Q: The target is a type II toxin-antitoxin system VapC family toxin from Fibrobacter sp., and the binder is a nanobody.
Target sequence: MATESSQKLKVYAETTFFSYLTGRLTTDRLVTYRQMLTRSWWTNVAPLCEVFVSQHVIAEAKDGDSEQADKRLSSIAGVSELDGFKPEVIELARKLIDGFAVPKTEGADALHIATAAYYGMDVLLTWNCKHMANPFTLPKTKKILEAAGFACPNVTTPERFMEDQENE
Starting nanobody sequence: QVQLVESGGGLVQAGGTLKLSCAASGSIGRILLMAWYRQAPGKQRELVASINGRGLILYADSVKGRFTISKDNAENTLYLRMNSLKPEDTAVYYCKALISSEGELYEYWGQGTQVTVSS

Here is the predicted structure of the unmutated complex.
């Protein structure tokens, strides 16, 4: 059944989205497929949404090869920025780690989730299926966020965002 | 290998209604998204509305409340019902489909259909 959004969808796009958006084309078919999906989402969906990043996304986008970092930062330019350093966001990220929804070695992943939840994002858009869009940890993430008084965003990939559900 | 054919465009008075159709045919794989775009003379092509594979519908602010996008999955046909038309809605309307097949992503466009709204 089709779902009509009554408000403009709020989407927090974390760093892996921008990495695939601007990454060099390769001969790896899976990488290329994800790159094309990401670019298609940016072209076909983003203009109908409110897209957000945080300081955590910008900091990660600066890392690595300088040419690629410049491309990621250029694609982020003009995107609305959330304050991911609020004490409430930091504390929420700590609860995710303490509750084992995110490994303690992955503090940045916890900060992305906490930022998206704190600011009431509808979607956290990521390619990080290991620590964020992970079906084995998402129920725990949801439980911890709801216990803290926040709705859990739909943590998903560009592919899952577009995926047909009627056959499950 | 997919063909998109738009129809239903035409001339209509302001305040009027039109219904656009976009029939998809050919080797249709998994449709990830279908969308309507429009391009007015001298302007860049802009996204008007989309419906994704999960059934999520999104609209541009300029058309929200006046336009309704829908899809007939059995016939692979996309529709755009346009009510309360304004002269600023005058444009060529394009259908777009994003299709995944055998691990590849394909983007298809229709040829466009003209919508002209007179005052």
């Amino acid at each position: 059944m089709a779902t009509e959004s009554s408000q403009k969808l709020k989407v927090y796009a974390e760093t892996t989205f921008f990495s695939y958006l601007t990454g060099r084309l390769t001969t790896d078919r899976l990488v290329t497929y994800r790159q094309m999906l990401t670019r298609s989402w940016w072209t076909n969906v983003a203009p109908l949404c409110e897209v957000f990043v945080s300081q955590h996304v910008i900091a990660e986008a600066k890392d690595g090869d300088s040419e690629q970092a410049d491309k990621r930062l250029s694609s982020i330019a003009g995107v609305s920025e959330l304050d991911g350093f609020k004490p409430e966001v930091i504390e929420l990220a700590r609860k995710l780690i303490d509750g084992f929804a995110v490994p303690k070695t992955e503090g940045a992943d916890a900060l992305h989730i906490a930022t998206a939840a704190y600011y009431g994002m509808d979607v956290l858009l990521t390619w990080n299926c290991k620590h964020m869009a992970n079906p084995f940890t998402l129920p725990k993430t949801k439980k911890i966020l709801e216990a803290a008084g926040f709705a859990c965003p739909n943590v998903t990939t560009p592919e899952r965002f577009m995926e047909d559900q009627e056959n499950e | 290998q997919v063909q998109l054919v738009e129809s239903g465009g035409g001339l209509v008075q302001a305040g009027g209604t039109l219904k656009l159709s976009c029939a998809a045919s050919g080797s249709i794989g998994r449709i990830l998204l279908m969308a309507w775009y429009r391009q007015a003379p001298g302007k860049q092509r802009e996204l008007v509305a989309s419906i994704n594979g999960r059934g999520l519908i999104l609209y541009a602010d300029s058309v929200k409340g006046r336009f309704t996008i829908s899809k007939d999955n059995a016939e692979n046909t996309l529709y755009l019902r346009m009510n309360s038309l304004k002269p600023e809605d005058t444009a060529v309307y394009y259908c777009k489909a994003l299709i995944s097949s055998e691990g590849e992503l394909y983007e298809y466009w229709g040829q466009g259909t003209q919508v002209t709204v007179s005052s």

A: The structures and binding effects discussed here are all computed estimates, and only experiments could confirm them.

Q: Counting residues straight along each chain, does tyrosine in place of Arg54 together with valine in place of Leu58 make this binder a better binder?

A: No, a much worse one, according to the predictions, so the starting design stays the reference. Both residues sit in CDR2. In the reference, the Arg54 side chain hydrogen-bonds to the target's Arg160 backbone and packs on Gln165, while the binder's backbone there pairs with that of Glu163. Leu58 packs on the target's Leu9 and Leu48. With both mutations, no placement of the binder can be trusted. Tyrosine lacks arginine's charge and valine is smaller than leucine, but the pair can't be separated.

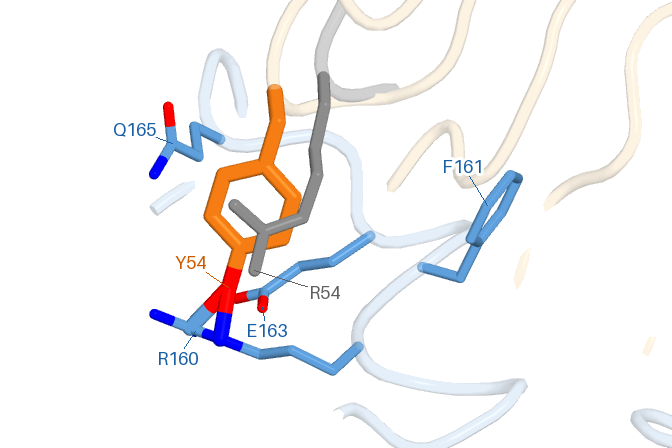
Tyrosine in place of Arg54, with the old side chain in gray, the new one in orange and target residues Arg160, Phe161, Glu163 and Gln165 in blue. Throughout, dashed lines are the polar contacts of just the one model drawn; the text goes by what most predictions agree on, which may be fewer bonds.

Q: Real talk, is tryptophan in place of Gly55 bad news for binding?

A: Yes, predicted binding suffers, and the reference is unchanged. Gly55, also in CDR2, has no side chain to offer; its contact is a backbone-to-backbone hydrogen bond with the target's Thr3. With tryptophan, the model no longer gives a dependable pose. The likely problem is size: a very large side chain now has to fit where there was none.

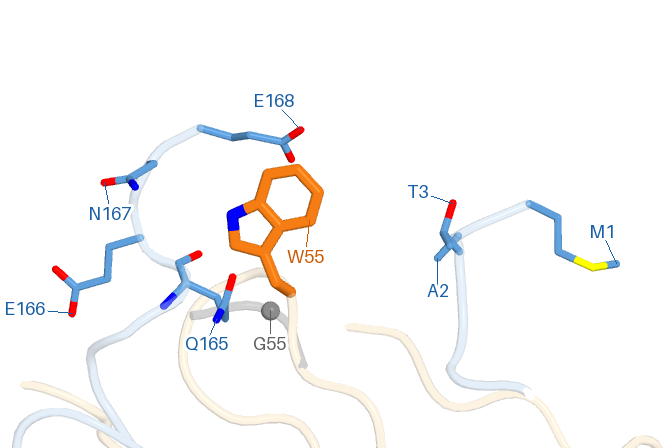
Tryptophan in place of Gly55, near target residues Met1, Ala2, Thr3, Gln165, Glu166, Asn167 and Glu168.

Q: Would valine in place of Leu32 plus threonine in place of Leu56 be a gain or a loss for binding to the target?

A: A loss, and a large one as modelled; the reference holds. Leu32 in CDR1 packs on the target's Met162, and Leu56 in CDR2 packs on its Phe161. Once both change, the predicted complex is too uncertain to read contacts from. Threonine is smaller and more polar than leucine, which probably suits Phe161 less well, but this design alone can't say which mutation does the harm.

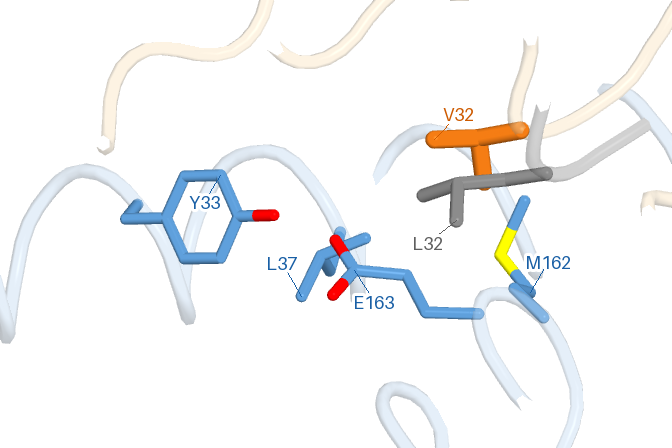
Valine in place of Leu32, near target residues Tyr33, Leu37, Met162 and Glu163.

Q: Does asparagine in place of Gly53 make this binder a better binder?

A: No, it's predicted to be no different, so the reference is kept. Gly53 in CDR2 shares a backbone-to-backbone hydrogen bond with the target's Met162. Asparagine gives that up and packs on Glu163 and Asp164 instead, while the binder's Leu32 loses its packing on Met162. Perhaps the new polar contacts roughly make up for the lost ones.

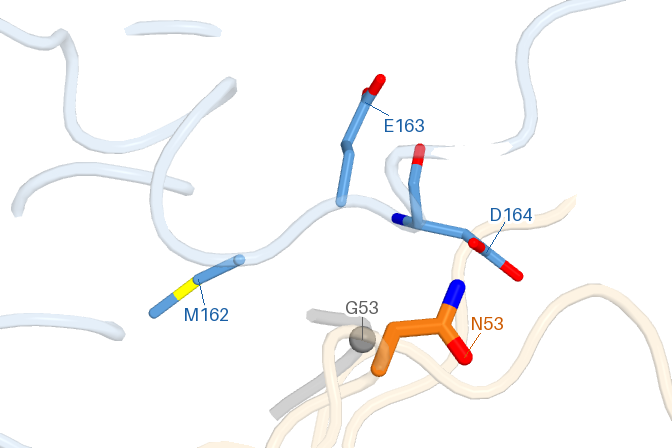
Asparagine in place of Gly53, near target residues Met162, Glu163 and Asp164.

Q: Real talk, is phenylalanine in place of Leu105 bad news for binding?

A: Yes, predicted binding suffers badly, and the reference stays put. Leu105 in CDR3 packs on the target's Tyr33, Met36 and Leu37, a largely hydrophobic patch. Phenylalanine is hydrophobic too, yet the model can't place the binder with any confidence. Greasiness alone is apparently not enough; the bulkier, flat ring may simply be too big for a space that leucine fills.

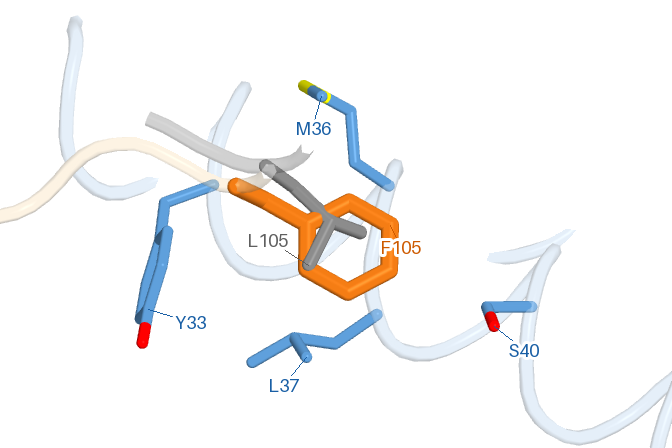
Phenylalanine in place of Leu105, near target residues Tyr33, Met36, Leu37 and Ser40.

Q: Would asparagine in place of Leu58 plus alanine in place of Ser100 be a gain or a loss for binding to the target?

A: A heavy loss, the predictions say, and the reference doesn't change. Leu58 in CDR2 packs on the target's Leu9 and Leu48, and Ser100 in CDR3 hydrogen-bonds to its Tyr33. The mutated binder has no reliable pose. Asparagine puts a polar group among leucines, and alanine's side chain can't hydrogen-bond, so either change could plausibly hurt; they are only seen together.

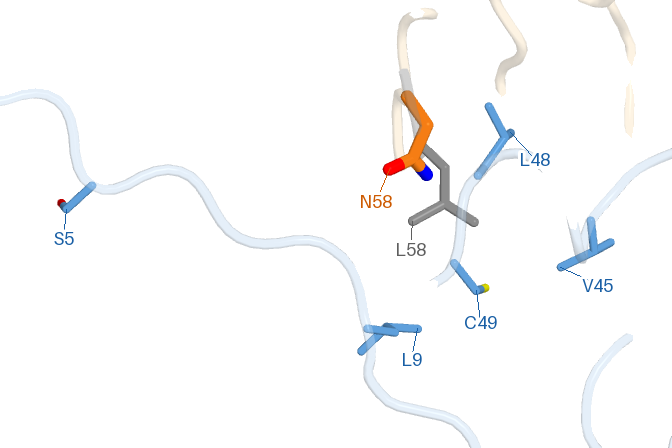
Asparagine in place of Leu58, near target residues Ser5, Leu9, Val45, Leu48 and Cys49.

Q: Does arginine in place of Ser50 together with histidine in place of Ser100 make this binder a better binder?

A: No, a far worse one by the computed ranking, so the reference remains. Ser50 in CDR2 only grazes the target's Asn44 and Leu48, while Ser100 makes the hydrogen bond to Tyr33. After the mutations, the model commits to no clear arrangement. Both replacements are much larger than serine, so crowding is a fair guess, though the blame can't be divided.

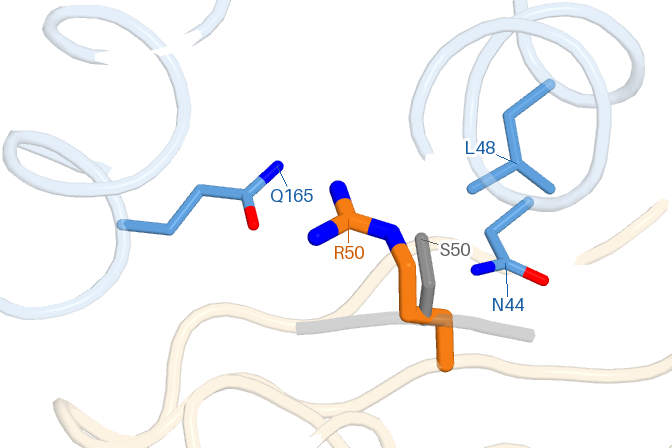
Arginine in place of Ser50, near target residues Asn44, Leu48 and Gln165.

Q: Real talk, is phenylalanine in place of Ile28 along with valine in place of Tyr59 bad news for binding?

A: No, good news: predicted binding rises, and this design becomes the reference. Position 28 in CDR1 has no steady contact with the target before or after. In CDR2, Tyr59 packs on the target's Glu4, whereas Val59 just brushes Leu48. Elsewhere, the binder's Arg54 now packs on Glu163, but Leu32 loses Met162. These contacts don't really explain the gain, and neither mutation can claim it.

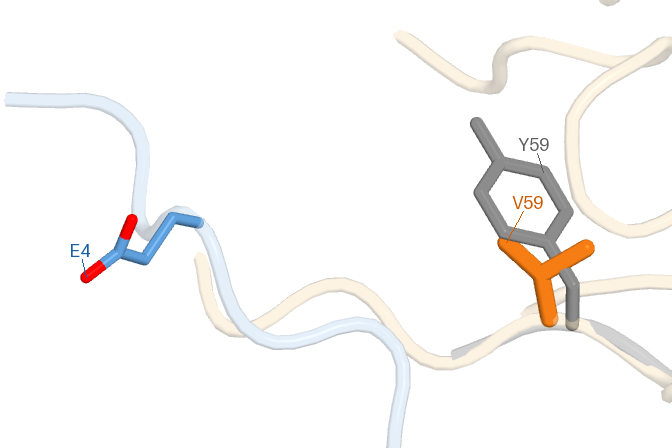
Valine in place of Tyr59, near target residue Glu4.

Q: Would asparagine in place of Arg54 be a gain or a loss for binding to the target?

A: A gain, and a large one in the predictions; it is carried forward as the new reference. Arg54 hydrogen-bonds to the target's Arg160 backbone and packs on Glu163. The Asn54 side chain instead hydrogen-bonds to the backbones of Phe161 and Asp164, and its own backbone pairs with that of Met162. It also packs on Met162, Glu163 and Asp164. Nearby, Leu32 packs on Met162 and Glu163, and Asn52 on Met162. A compact polar side chain probably suits this stretch of exposed backbone better than a long charged one.

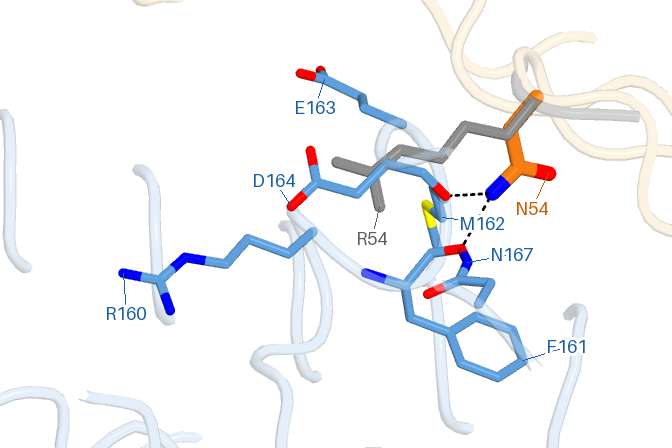
Asparagine in place of Arg54, near target residues Arg160, Phe161, Met162, Glu163, Asp164 and Asn167.

Q: Does tyrosine in place of Leu33 make this binder a better binder?

A: No, a much worse one, as modelled, and the reference stands. Leu33 in CDR1 packs on the target's Asn44. With tyrosine there, the predicted pose can't be relied on. Tyrosine is larger and carries a polar hydroxyl, so it may not fit the space leucine occupies.

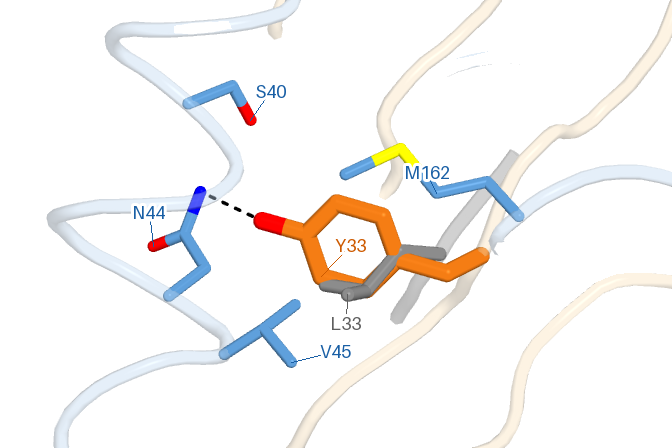
Tyrosine in place of Leu33, near target residues Ser40, Asn44, Val45 and Met162.

Q: Real talk, is tryptophan in place of Leu105 along with glycine in place of Glu107 bad news for binding?

A: Yes, predicted binding suffers severely, and the reference is retained. Leu105 packs on the target's Tyr33, Met36 and Leu37; Glu107, also in CDR3, merely skims Ser40 and Asn44. In the new model, the binder sits differently on the target. Trp105 packs on Leu9, Val123, Asn154, Thr156 and Phe161, with a side-chain hydrogen bond to the Phe161 backbone, and Gly107 just touches Gln165. Tryptophan is probably too bulky for leucine's original place, though the glycine could contribute.

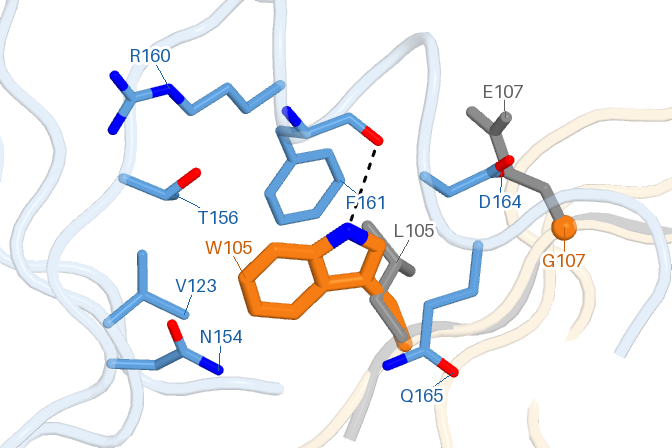
Tryptophan in place of Leu105 and glycine in place of Glu107, with the old binder laid onto the new pose, near target residues Val123, Asn154, Thr156, Arg160, Phe161, Asp164 and Gln165.

Q: Would aspartate in place of Lys96 plus asparagine in place of Ser100 be a gain or a loss for binding to the target?

A: A loss, predicted to be large, with no change of reference. Both positions are in CDR3: Lys96 packs on and hydrogen-bonds to the target's Asn44, and Ser100 hydrogen-bonds to Tyr33. The double mutant has no believable pose. Aspartate is shorter than lysine and opposite in charge, so it may be a poor stand-in, but the change at Ser100 could matter as well.

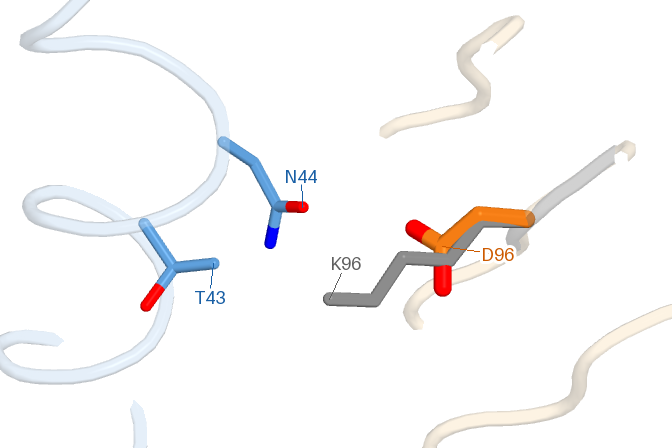
Aspartate in place of Lys96, with the variant laid onto the earlier design's pose, near target residues Thr43 and Asn44.

Q: Does isoleucine in place of Gly53 together with tyrosine in place of Gly55 make this binder a better binder?

A: No, a far worse one, the predictions suggest, so the reference is untouched. The two glycines' backbone hydrogen bonds, to Met162 and Thr3 of the target, both disappear. Ile53 packs on Glu163 and Asp164, and Tyr55 finds no steady contact. The binder also loses Arg30's salt bridge with Glu159, Asn52's packing on Met162 and Asn54's hydrogen bond to the Phe161 backbone. A hydrophobic side chain beside two acidic residues is likely a poor match, but the bulk at position 55 may matter too.

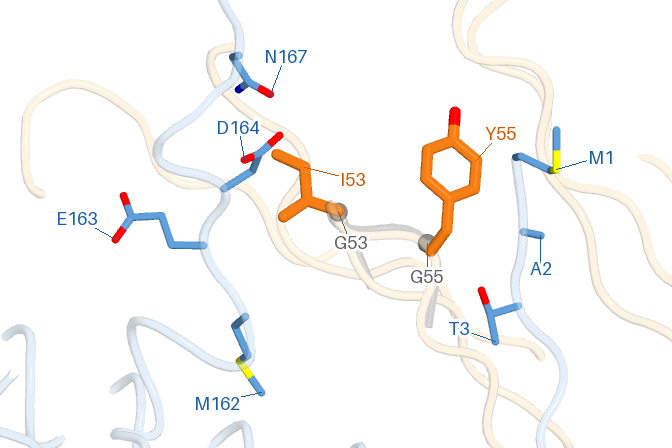
Isoleucine in place of Gly53 and tyrosine in place of Gly55, near target residues Met1, Ala2, Thr3, Met162, Glu163, Asp164 and Asn167.

Q: Real talk, is threonine in place of Leu56 along with methionine in place of Glu107 bad news for binding?

A: Yes, predicted binding drops sharply, and the reference carries on. Leu56 packs on the target's Phe161, while Glu107 makes only slight contact with Ser40 and Asn44. The mutated complex can't be modelled with confidence. Threonine at position 56 has now appeared in two pairs that both fare far worse, which points suspicion at losing leucine's hydrophobic bulk, without proving it.

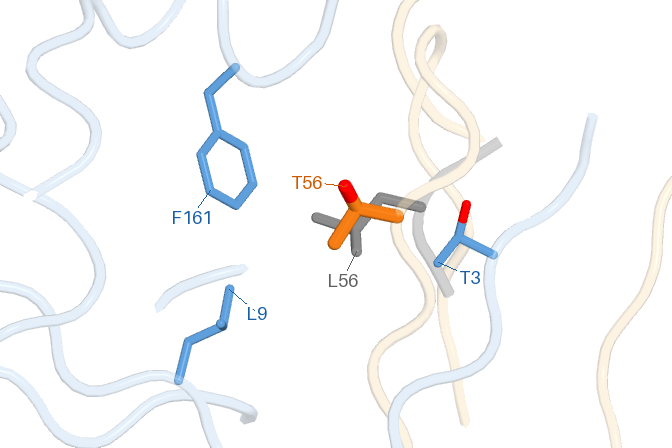
Threonine in place of Leu56, near target residues Thr3, Leu9 and Phe161.

Q: Would valine in place of Leu32 plus leucine in place of Gly103 be a gain or a loss for binding to the target?

A: A gain, by prediction, and this design takes over as the reference. Val32 keeps the packing on the target's Met162 but drops Glu163. In CDR3, Gly103 hardly meets Arg29 and Tyr33, whereas Leu103 packs on both. Arg30 gains a hydrogen bond to Tyr33 and Ser100 packs there too, while Arg30's salt bridge with Glu159 and Leu98's packing on Met162 are lost. The added hydrophobic surface against Tyr33 may well help, but the two mutations aren't tested apart.

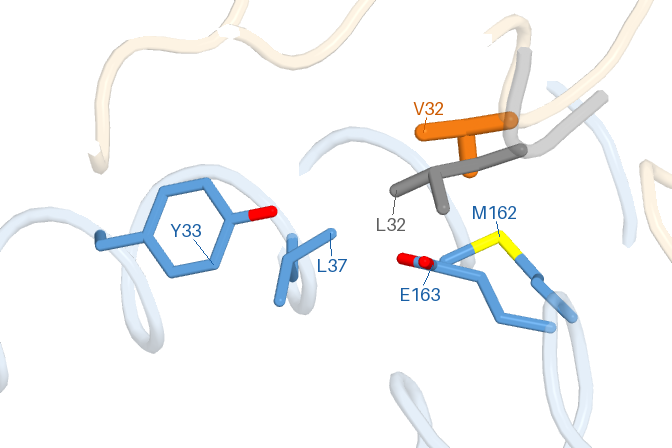
Valine in place of Leu32, near target residues Tyr33, Leu37, Met162 and Glu163.

Q: Does glycine in place of Arg30 together with leucine in place of Val32 make this binder a better binder?

A: No, a worse one, on the computed evidence, so the reference keeps Arg30 and Val32. In CDR1, Arg30 hydrogen-bonds to the target's Tyr33 and forms a salt bridge with Glu163; Gly30 has no steady contact. Leu32 packs on Met162 and regains Glu163, but Tyr37 loses its hydrogen bond to the Thr43 backbone. Losing the charge pairing with Glu163 is a plausible cause, though the change at position 32 came with it.

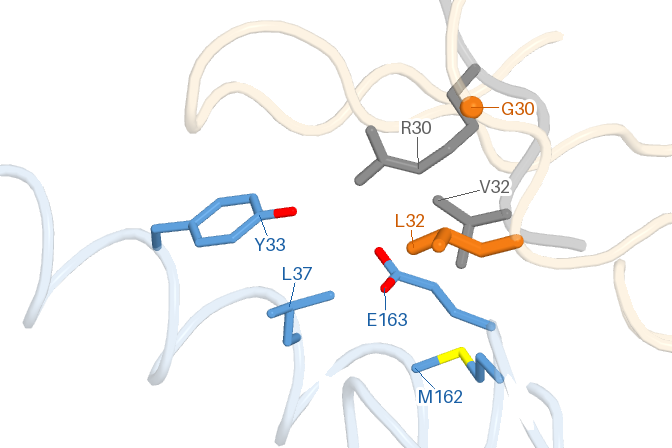
Leucine in place of Val32 and glycine in place of Arg30, near target residues Tyr33, Leu37, Met162 and Glu163.

Q: Real talk, is threonine in place of Asn52 bad news for binding?

A: No, good news: predicted binding improves, and the mutation is kept. Asn52 in CDR2 packs on the target's Met162, and Thr52 does the same. The visible difference is next door, where the Ser50 side chain gains a hydrogen bond to the Asn44 backbone. That may account for part of the gain, but the contacts offer no fuller explanation.

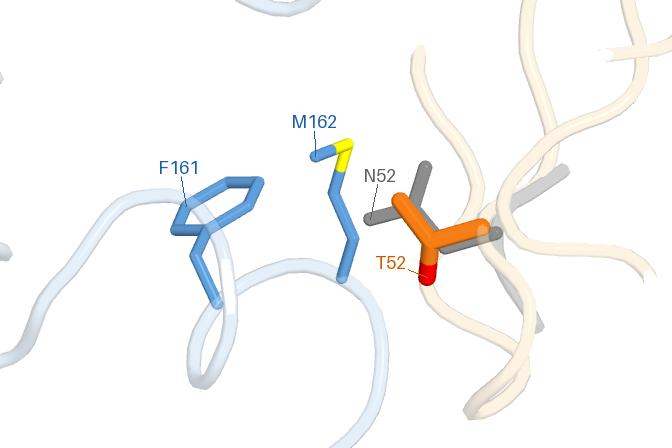
Threonine in place of Asn52, near target residues Phe161 and Met162.

Q: Which design ends up best?

A: The last reference, with Phe28, Val32, Thr52, Asn54, Val59 and Leu103. It is predicted to bind far better than the starting nanobody, and its modelled interface is a confident one.
Final nanobody sequence: QVQLVESGGGLVQAGGTLKLSCAASGSFGRIVLMAWYRQAPGKQRELVASITGNGLILVADSVKGRFTISKDNAENTLYLRMNSLKPEDTAVYYCKALISSELELYEYWGQGTQVTVSS

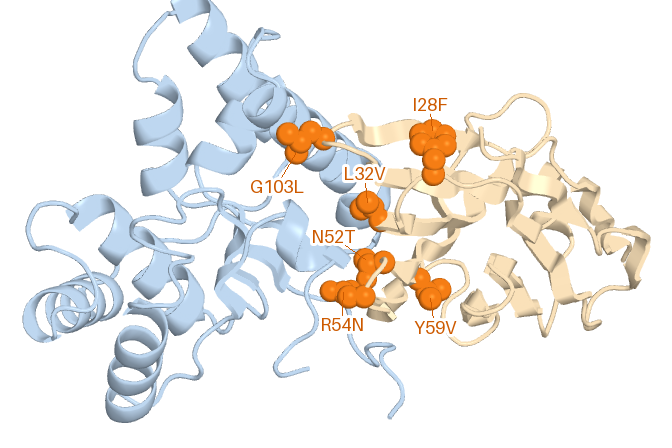
The whole final complex, with the target in pale blue, the binder in pale orange and the side chains that differ from the start as orange spheres.

Q: So what does this target want from a binder?

A: The predictions favor a compact polar residue at position 54, where asparagine reaches the backbone of the target's 161 to 164 stretch; this is the clearest lesson, since that mutation was tested alone. Threonine at 52, also tested alone, is favored beside Met162.

Position 105 wants leucine against Tyr33, Met36 and Leu37. Phenylalanine fares far worse there, as does tryptophan in a pair. Leucine is also favored at 33, where tyrosine fails in the models, and probably at 56 and 58, where every replacement came with another mutation. Leucine at 103 looks useful against Tyr33, with the same doubt.

Among the polar positions, Ser100 and Lys96 are best left alone on present evidence, and Arg30 seems worth keeping for Glu163, though none of these was changed by itself. Asp61 with the target's Lys8 and Glu104 with its Arg29 form predicted salt bridges that were never tested.

What to avoid is bulk at Gly55, where tryptophan alone is predicted to hurt. Gly53 is more forgiving: asparagine changes little, while isoleucine appears only in a poor pair. Overall, the predictions favor fitted leucines on the hydrophobic patches, small polar groups along the exposed backbone, and charges placed opposite their partners.